A tryptophan, with its broad double ring, stands out among the strands and loops of this site on ureidoglycolate hydrolase from Nitratireductor. Facing the site is an 80-residue minibinder that presents a helix and a strand.

Target sequence: MDAIATGLEAVPLTPEAFEPFGIAFPLDCPGSSAPLVSYERAHPGLDLPRLTTTRLEPSSLPVRIGRMEYHPYSSQTFIPLSCSRYLIAVAPRAVDGAPDLRQVRCFHGTARCGVHYAAGVWHASMVALEEPARFAVQMWRGEAVENDVFLDLAEAITCNGLRGEPGDPT

Starting binder: SEDEESFQLLLNAGKYVLSSIEQYLREKLAAAEDDGSDSAKITFILEDEDSNIVEEREFEMDKKGNLTSKGKRYKKPKKQ

Modelled complex:
Amino acid sequence: MDAIATGLEAVPLTPEAFEPFGIAFPLDCPGSSAPLVSYERAHPGLDLPRLTTTRLEPSSLPVRIGRMEYHPYSSQTFIPLSCSRYLIAVAPRAVDGAPDLRQVRCFHGTARCGVHYAAGVWHASMVALEEPARFAVQMWRGEAVENDVFLDLAEAITCNGLRGEPGDPT
Amino acid sequence: SEDEESFQLLLNAGKYVLSSIEQYLREKLAAAEDDGSDSAKITFILEDEDSNIVEEREFEMDKKGNLTSKGKRYKKPKKQ
Repeated sequence: MDAIATGLEAVPLTPEAFEPFGIAFPLDCPGSSAPLVSYERAHPGLDLPRLTTTRLEPSSLPVRIGRMEYHPYSSQTFIPLSCSRYLIAVAPRAVDGAPDLRQVRCFHGTARCGVHYAAGVWHASMVALEEPARFAVQMWRGEAVENDVFLDLAEAITCNGLRGEPGDPT
Repeated sequence: SEDEESFQLLLNAGKYVLSSIEQYLREKLAAAEDDGSDSAKITFILEDEDSNIVEEREFEMDKKGNLTSKGKRYKKPKKQ
């Protein structure tokens, strides 16, 4: 265990590895049954789907993570529009509700894989690697629902490298 | 090439959005079957990076599964 403020490595984003945090989904798999929207049951005021776009300037490894966030009442989905490679970080919730920084996981993905964070999952802002990236971001909103929680970390977490495969023989 | 791959990704994003709307409407119709409703509706809102609304579109699905929509497009406001 060496996650506090020091070097993590990102592993390949796969549905199996990401399962505790949400759904990693292939974008070339039509008819996916993965839930891409939050229904009224999480909070009845979340009845407005939103689709936004975001542009990410690329960063170089090592990547510094100084802030995490979660959405208590909705999932949030990132769909690559143009992307070489991206990095995400997630953490389980500690007993006091803060992110468990000893259990931070980092993943790297490509344009063939989208990310669906489950409601309540602590995550860092997505980071583009190598090239600029653009994502469509889908999240349900409601005018009177406070659905964003942020935490600036006292000590930043660093992801030092990629493991497993973006440079694998393909 | 980059242009070709970007176009295909944009098409895929549109498919996921539409699929999400259809899934919601089917579930809403199934939950409402006892109240006599003949259709379900939802308003989809497209925002830019600054959270300005650039399009609103109402989708409606009838009990046969036919989906229709109508919408308004807005010019991008200058306010922050």

Every structure and binding outcome here comes from computation, with no experiment behind it. Each variant is compared with the working design, the best so far. Target residues are always marked as such; all others are the binder's.

## I42V

Q: Strand residue I42 rests against target P49 and W140. Is the I42V variant predicted to enhance binding?

A: Yes, it enhances predicted binding and becomes the working design. Valine keeps only the target P49 contact, the binder shifts, and Y16 gains a hydrogen bond to target T77. Losing one carbon may let the binder settle differently.

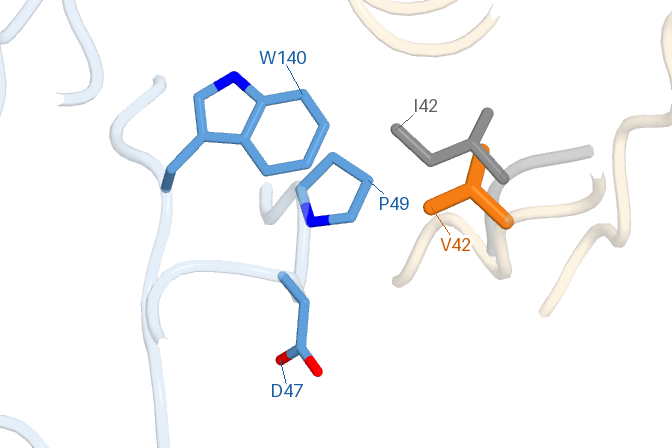
I42V near target D47, P49 and W140, with the old side chain gray, the new one orange and target residues blue. The close-ups each come from a single predicted structure, whose polar contacts are dashed; the discussion ignores those that don't recur across predictions.

## Q8M

Q: Helix residue Q8 touches target P30. Claim: the Q8M variant is a better predicted binder than the working design. Agree or disagree?

A: Agree, it is predicted to bind far better, and Q8M is carried forward. Methionine has no lasting partner, but Y16 reaches target F25, and S20 hydrogen-bonds to target Q138 and W140. The benefit seems indirect, perhaps through the seating of the helix.

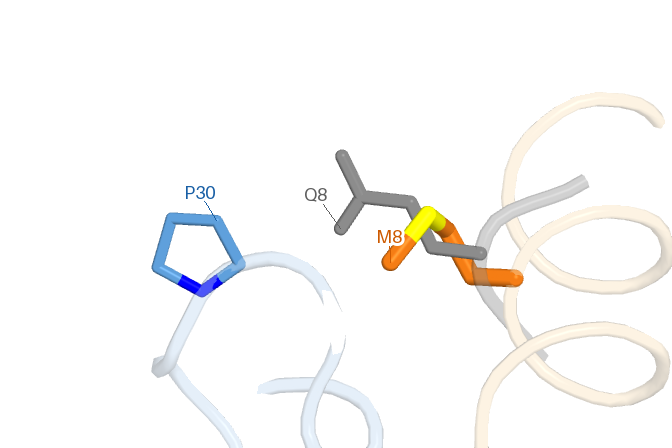
Q8M beside target P30.

## L9E

Q: Helix residue L9 leans on target L81. With L9E, would the modelled binder hold on more firmly?

A: No, far less firmly in the model. Glutamate finds no steady partner, V17 leaves target L51, and S20 loses both hydrogen bonds. In this setting, trading a nonpolar contact for an unpaired charge is probably costly.

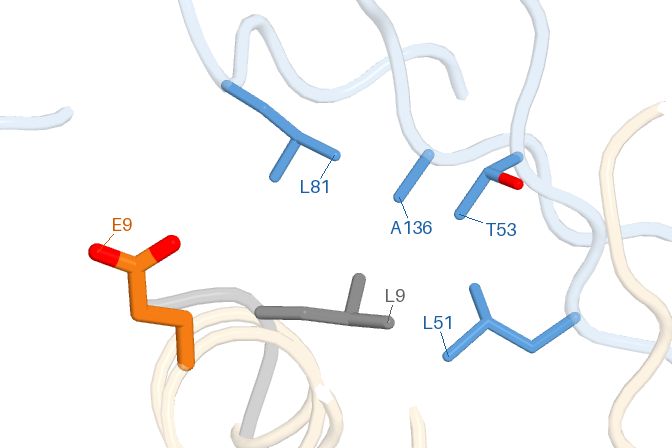
L9E with target L51, T53, L81 and A136.

## F44M

Q: Strand residue F44 lies across target P49, R50 and L51. Does F44M enhance predicted binding?

A: No, predicted binding is essentially unaltered, so F44 stays. Methionine touches only target P49, while I21 gains target W140 and L9 moves from target L81 to target L27. The gains and losses plausibly cancel.

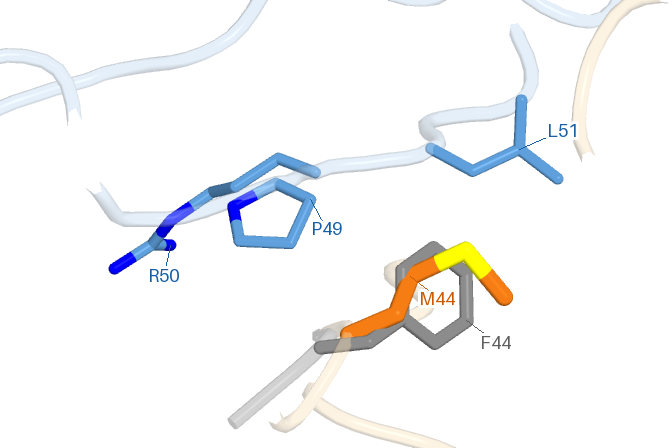
F44M with target P49, R50 and L51.

## E27R+L46V

Q: Helix residue E27 forms a salt bridge with target R41, and strand residue L46 touches target L51. Claim: E27R+L46V improves predicted binding. Agree or disagree?

A: Disagree; it is predicted to bind far worse. V46 still reaches target L51, but R27 only grazes target R41. Turning opposite charges into like charges is a likely cost, though neither replacement is tested alone.

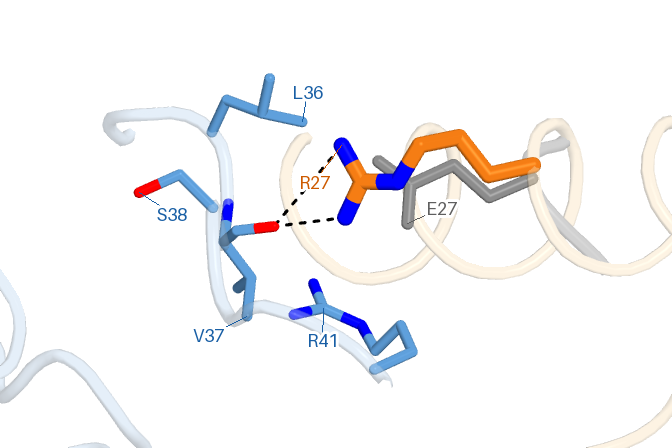
E27R with target L36, V37, S38 and R41, the old binder overlaid on the new pose.

## I21L

Q: Helix residue I21 sits against target P49. Would I21L give a firmer predicted hold?

A: No, the predicted hold is far weaker. Leucine keeps target P49 and adds target W140, while S20 stops nestling against that ring. Leucine's different branching may fit poorly, but the contacts do not explain so large a drop.

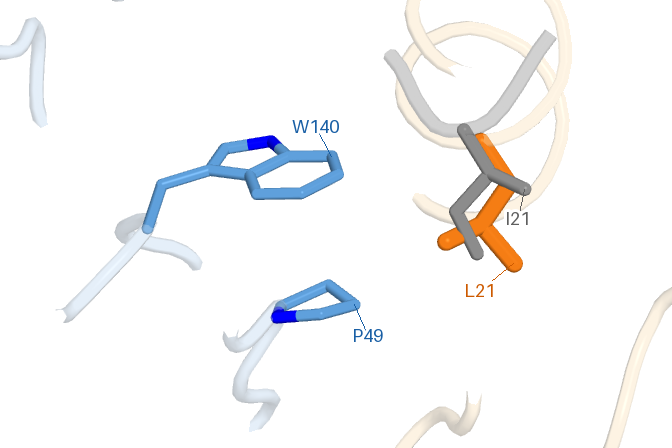
I21L with target P49 and W140.

## Q23T

Q: Helix residue Q23 hydrogen-bonds to the backbone of target Y39. Is Q23T expected to enhance binding?

A: No, it reduces predicted binding. Threonine makes no consistent contact with the target. It is probably too short to span the gap that glutamine's amide bridges.

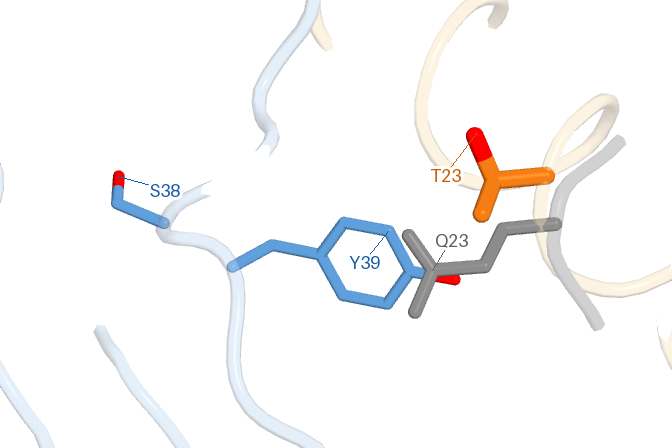
Q23T with target S38 and Y39.

## Y24F

Q: Helix residue Y24 nestles among target R41, D47 and W140. Claim: Y24F makes a better binder in the model. Agree or disagree?

A: Disagree; modelled binding is worse. Phenylalanine keeps target R41 and W140 and gains target Y39, but loses target D47. S20 also loses both hydrogen bonds, suggesting that tyrosine's hydroxyl helps position this stretch of helix.

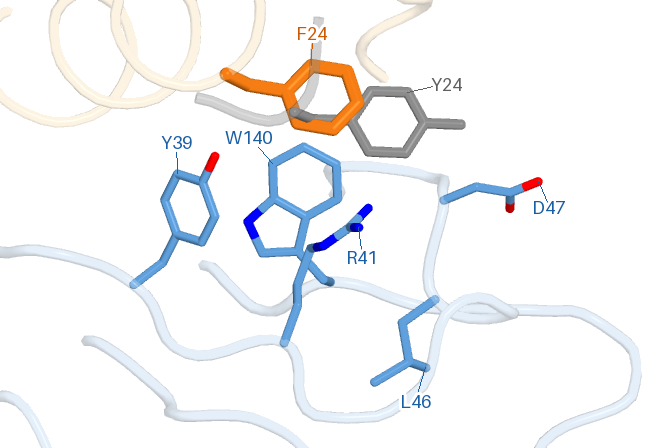
Y24F with target Y39, R41, L46, D47 and W140.

## E49Y

Q: Loop residue E49 hydrogen-bonds to target T53, touches target T54 and R55, and forms a salt bridge with target R134. With E49Y, would the modelled binder hold on more firmly?

A: No, far less firmly, by prediction. Tyrosine keeps the packing and the backbone pairing with target T53, but loses the other hydrogen bonds there and the salt bridge. This arginine-rich patch appears to favor a negative charge.

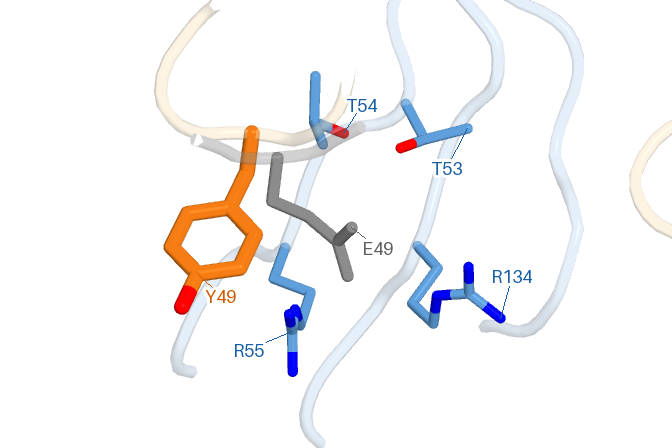
E49Y with target T53, T54, R55 and R134.

## N12W+V42Y

Q: Helix residue N12 has no regular partner, while V42 now touches both target P49 and W140. Does N12W+V42Y enhance computed binding?

A: No, it sharply reduces computed binding. The binder shifts, W12 merely brushes target L81, and both Y42 and S20 are out of contact with target W140. Added bulk may unseat the binder, but either replacement could be responsible.

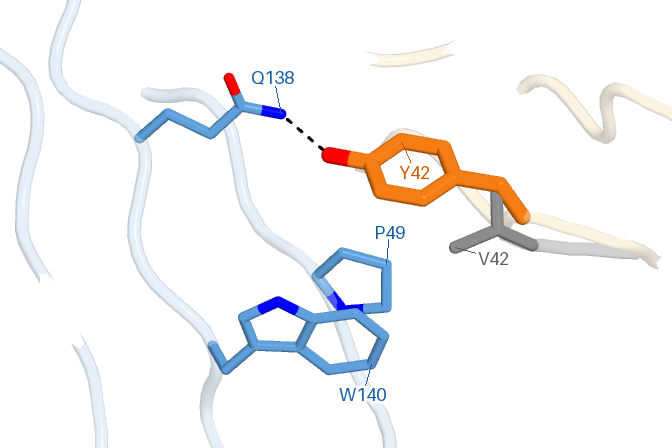
V42Y with target P49, Q138 and W140, the old binder overlaid on the new pose.

## Y24W

Q: Y24W puts a larger ring where tyrosine meets target R41, D47 and W140. Claim: this variant is a better predicted binder. Agree or disagree?

A: Disagree; it is predicted to bind far worse. The new ring retains only target W140. S20 loses that same residue and I21 leaves target P49, so tryptophan's shape may push its neighbors out of place.

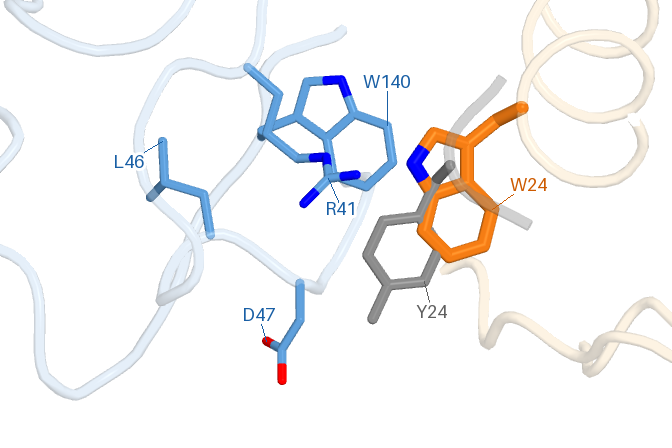
Y24W with target R41, L46, D47 and W140.

## V17Q

Q: Helix residue V17 makes a nonpolar contact with target L51. Would V17Q tighten the predicted grip?

A: No, the predicted grip is much looser. Glutamine lies against target Q138, which loses its hydrogen bond to S20, and I21 leaves target P49. A longer, polar side chain seems to intrude on the arrangement around S20.

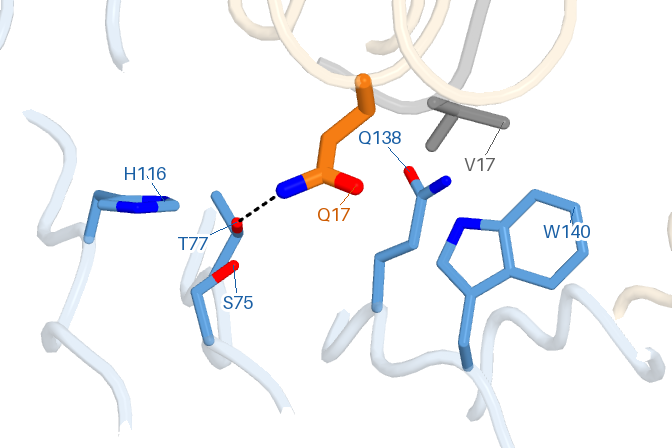
V17Q with target S75, T77, H116, Q138 and W140, the old binder overlaid on the new pose.

## Y16L+E27Q

Q: On the helix, Y16 touches target F25, A34 and I79, and E27 pairs with target R41. Does Y16L+E27Q enhance predicted binding?

A: No, it greatly reduces predicted binding. Leucine keeps only target I79, neutral Q27 has no steady partner, and Q23 loses its bond to target Y39. Two supports of the helix probably weaken together, and their shares of the loss cannot be separated.

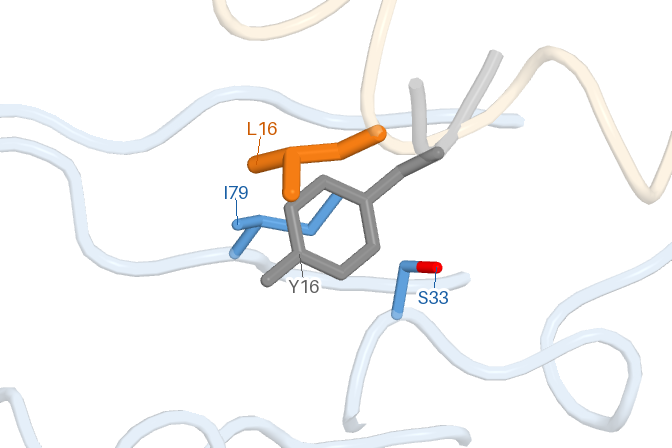
Y16L with target S33 and I79, the old binder overlaid on the new pose.

## Y24H

Q: Y24H puts a smaller, polar ring where tyrosine contacts target R41, D47 and W140. Claim: modelled binding improves. Agree or disagree?

A: Disagree; modelled binding is far worse. Histidine reaches only target W140, and S20 and I21 lose the same contacts as with Y24W. Since larger and smaller rings both fall short, tyrosine's particular shape and reach seem to matter.

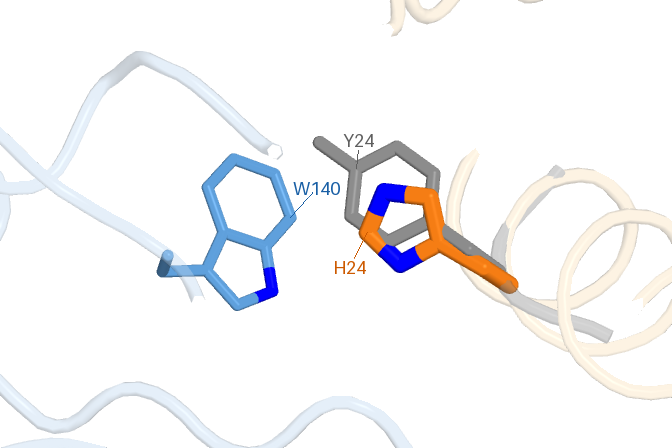
Y24H with target W140, the old binder overlaid on the new pose.

## I21L+Y24I

Q: I21 touches target P49, and one helical turn away Y24 meets target R41, D47 and W140. With I21L+Y24I, would the binder be expected to hold on more firmly?

A: No, it is expected to hold far less firmly. The model cannot place this variant reliably, so its contacts are unknown. The result agrees with I21L alone and with the other replacements of Y24.

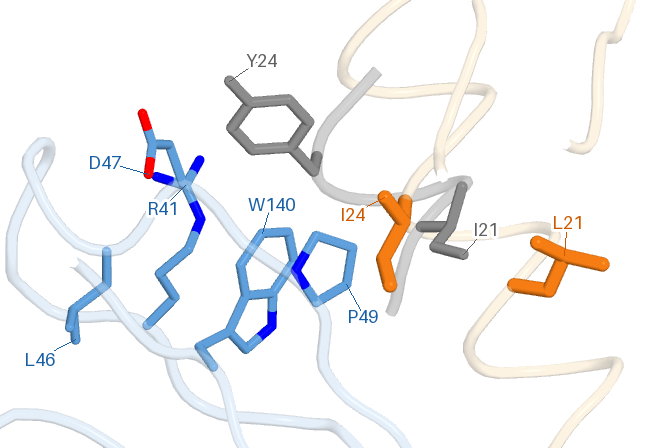
I21L+Y24I with target R41, L46, D47, P49 and W140.

## L9E+F44M

Q: L9 on the helix touches target L81, and F44 on the strand covers target P49, R50 and L51. Does L9E+F44M enhance predicted binding?

A: Yes, it enhances predicted binding, and both replacements enter the working design. E9 now forms a salt bridge with target R134, and M44 touches target P49. I21 gains target W140 and the backbone of E47 bonds to target T53, although V17 and L46 leave target L51.

Alone, L9E is far worse and F44M about neutral, so the gain belongs to the pair. Flexible methionine may let the binder settle where glutamate can reach a partner.

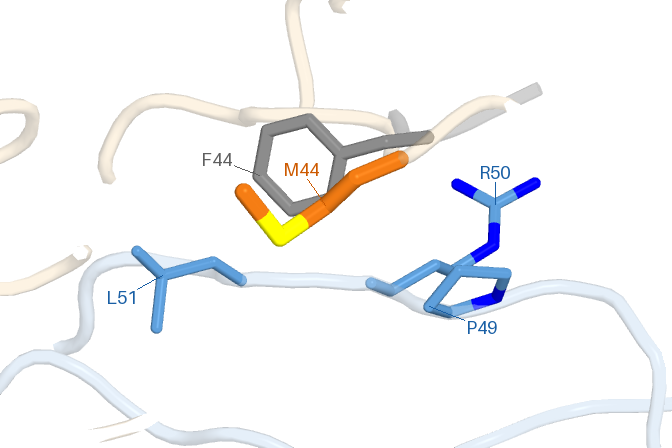
F44M with target P49, R50 and L51.

## E9Y

Q: Helix residue E9 pairs with target R134. Claim: E9Y is a better predicted binder than the working design. Agree or disagree?

A: Disagree; it is predicted to bind worse, so E9 stays. Tyrosine finds no lasting contact, L10 leaves target L51, and E47 loses a hydrogen bond to target T53. Losing the charge pair is the likeliest cause.

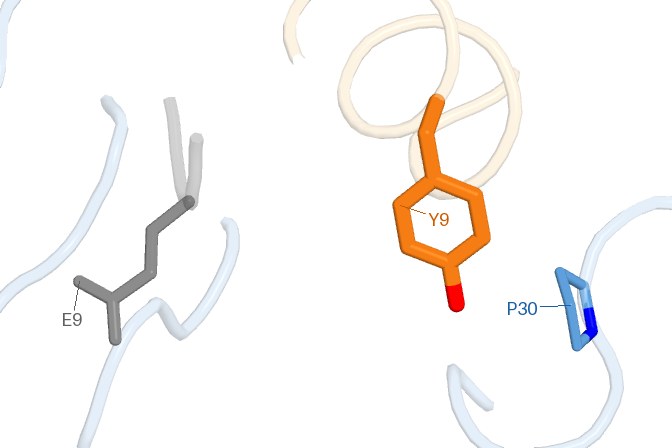
E9Y with target P30, the old binder overlaid on the new pose.

## What the predictions favor

The best design overall is Q8M+L9E+I42V+F44M, with a confidently modelled interface and far better predicted binding than the start.

Final binder: SEDEESFMELLNAGKYVLSSIEQYLREKLAAAEDDGSDSAKVTMILEDEDSNIVEEREFEMDKKGNLTSKGKRYKKPKKQ

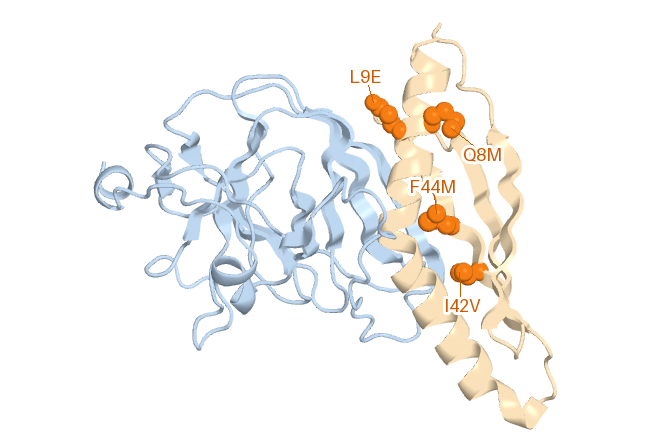
The final complex, with the target pale blue, the binder pale orange and side chains that differ from the start as orange spheres.

The predictions favor a close fit around target W140 and P49: tyrosine at binder position 24, isoleucine at 21 and a compact valine at 42. S20 is never replaced, but its hydrogen bonds to target Q138 and W140 appear with a large gain, and many poorer variants lose one or both. Nearby, position 17 favors nonpolar valine over glutamine, and 23 favors glutamine's reach to the backbone of target Y39. Y16 covers target L27 and I79, while methionine at 8 seems to help indirectly.

Along the strand, I45 and E47 pair with the backbone of target P49, L51 and T53. Glutamates meet the surrounding arginines: E27 with target R41, E47 with target R50, E49 with target R55 and R134, and E9 with target R134. Of the backgrounds tried, E9 is favored only alongside M44.

The predictions argue against removing those charge pairs, adding a charge that finds no partner, or reshaping positions 21 and 24, where even a conservative replacement is costly.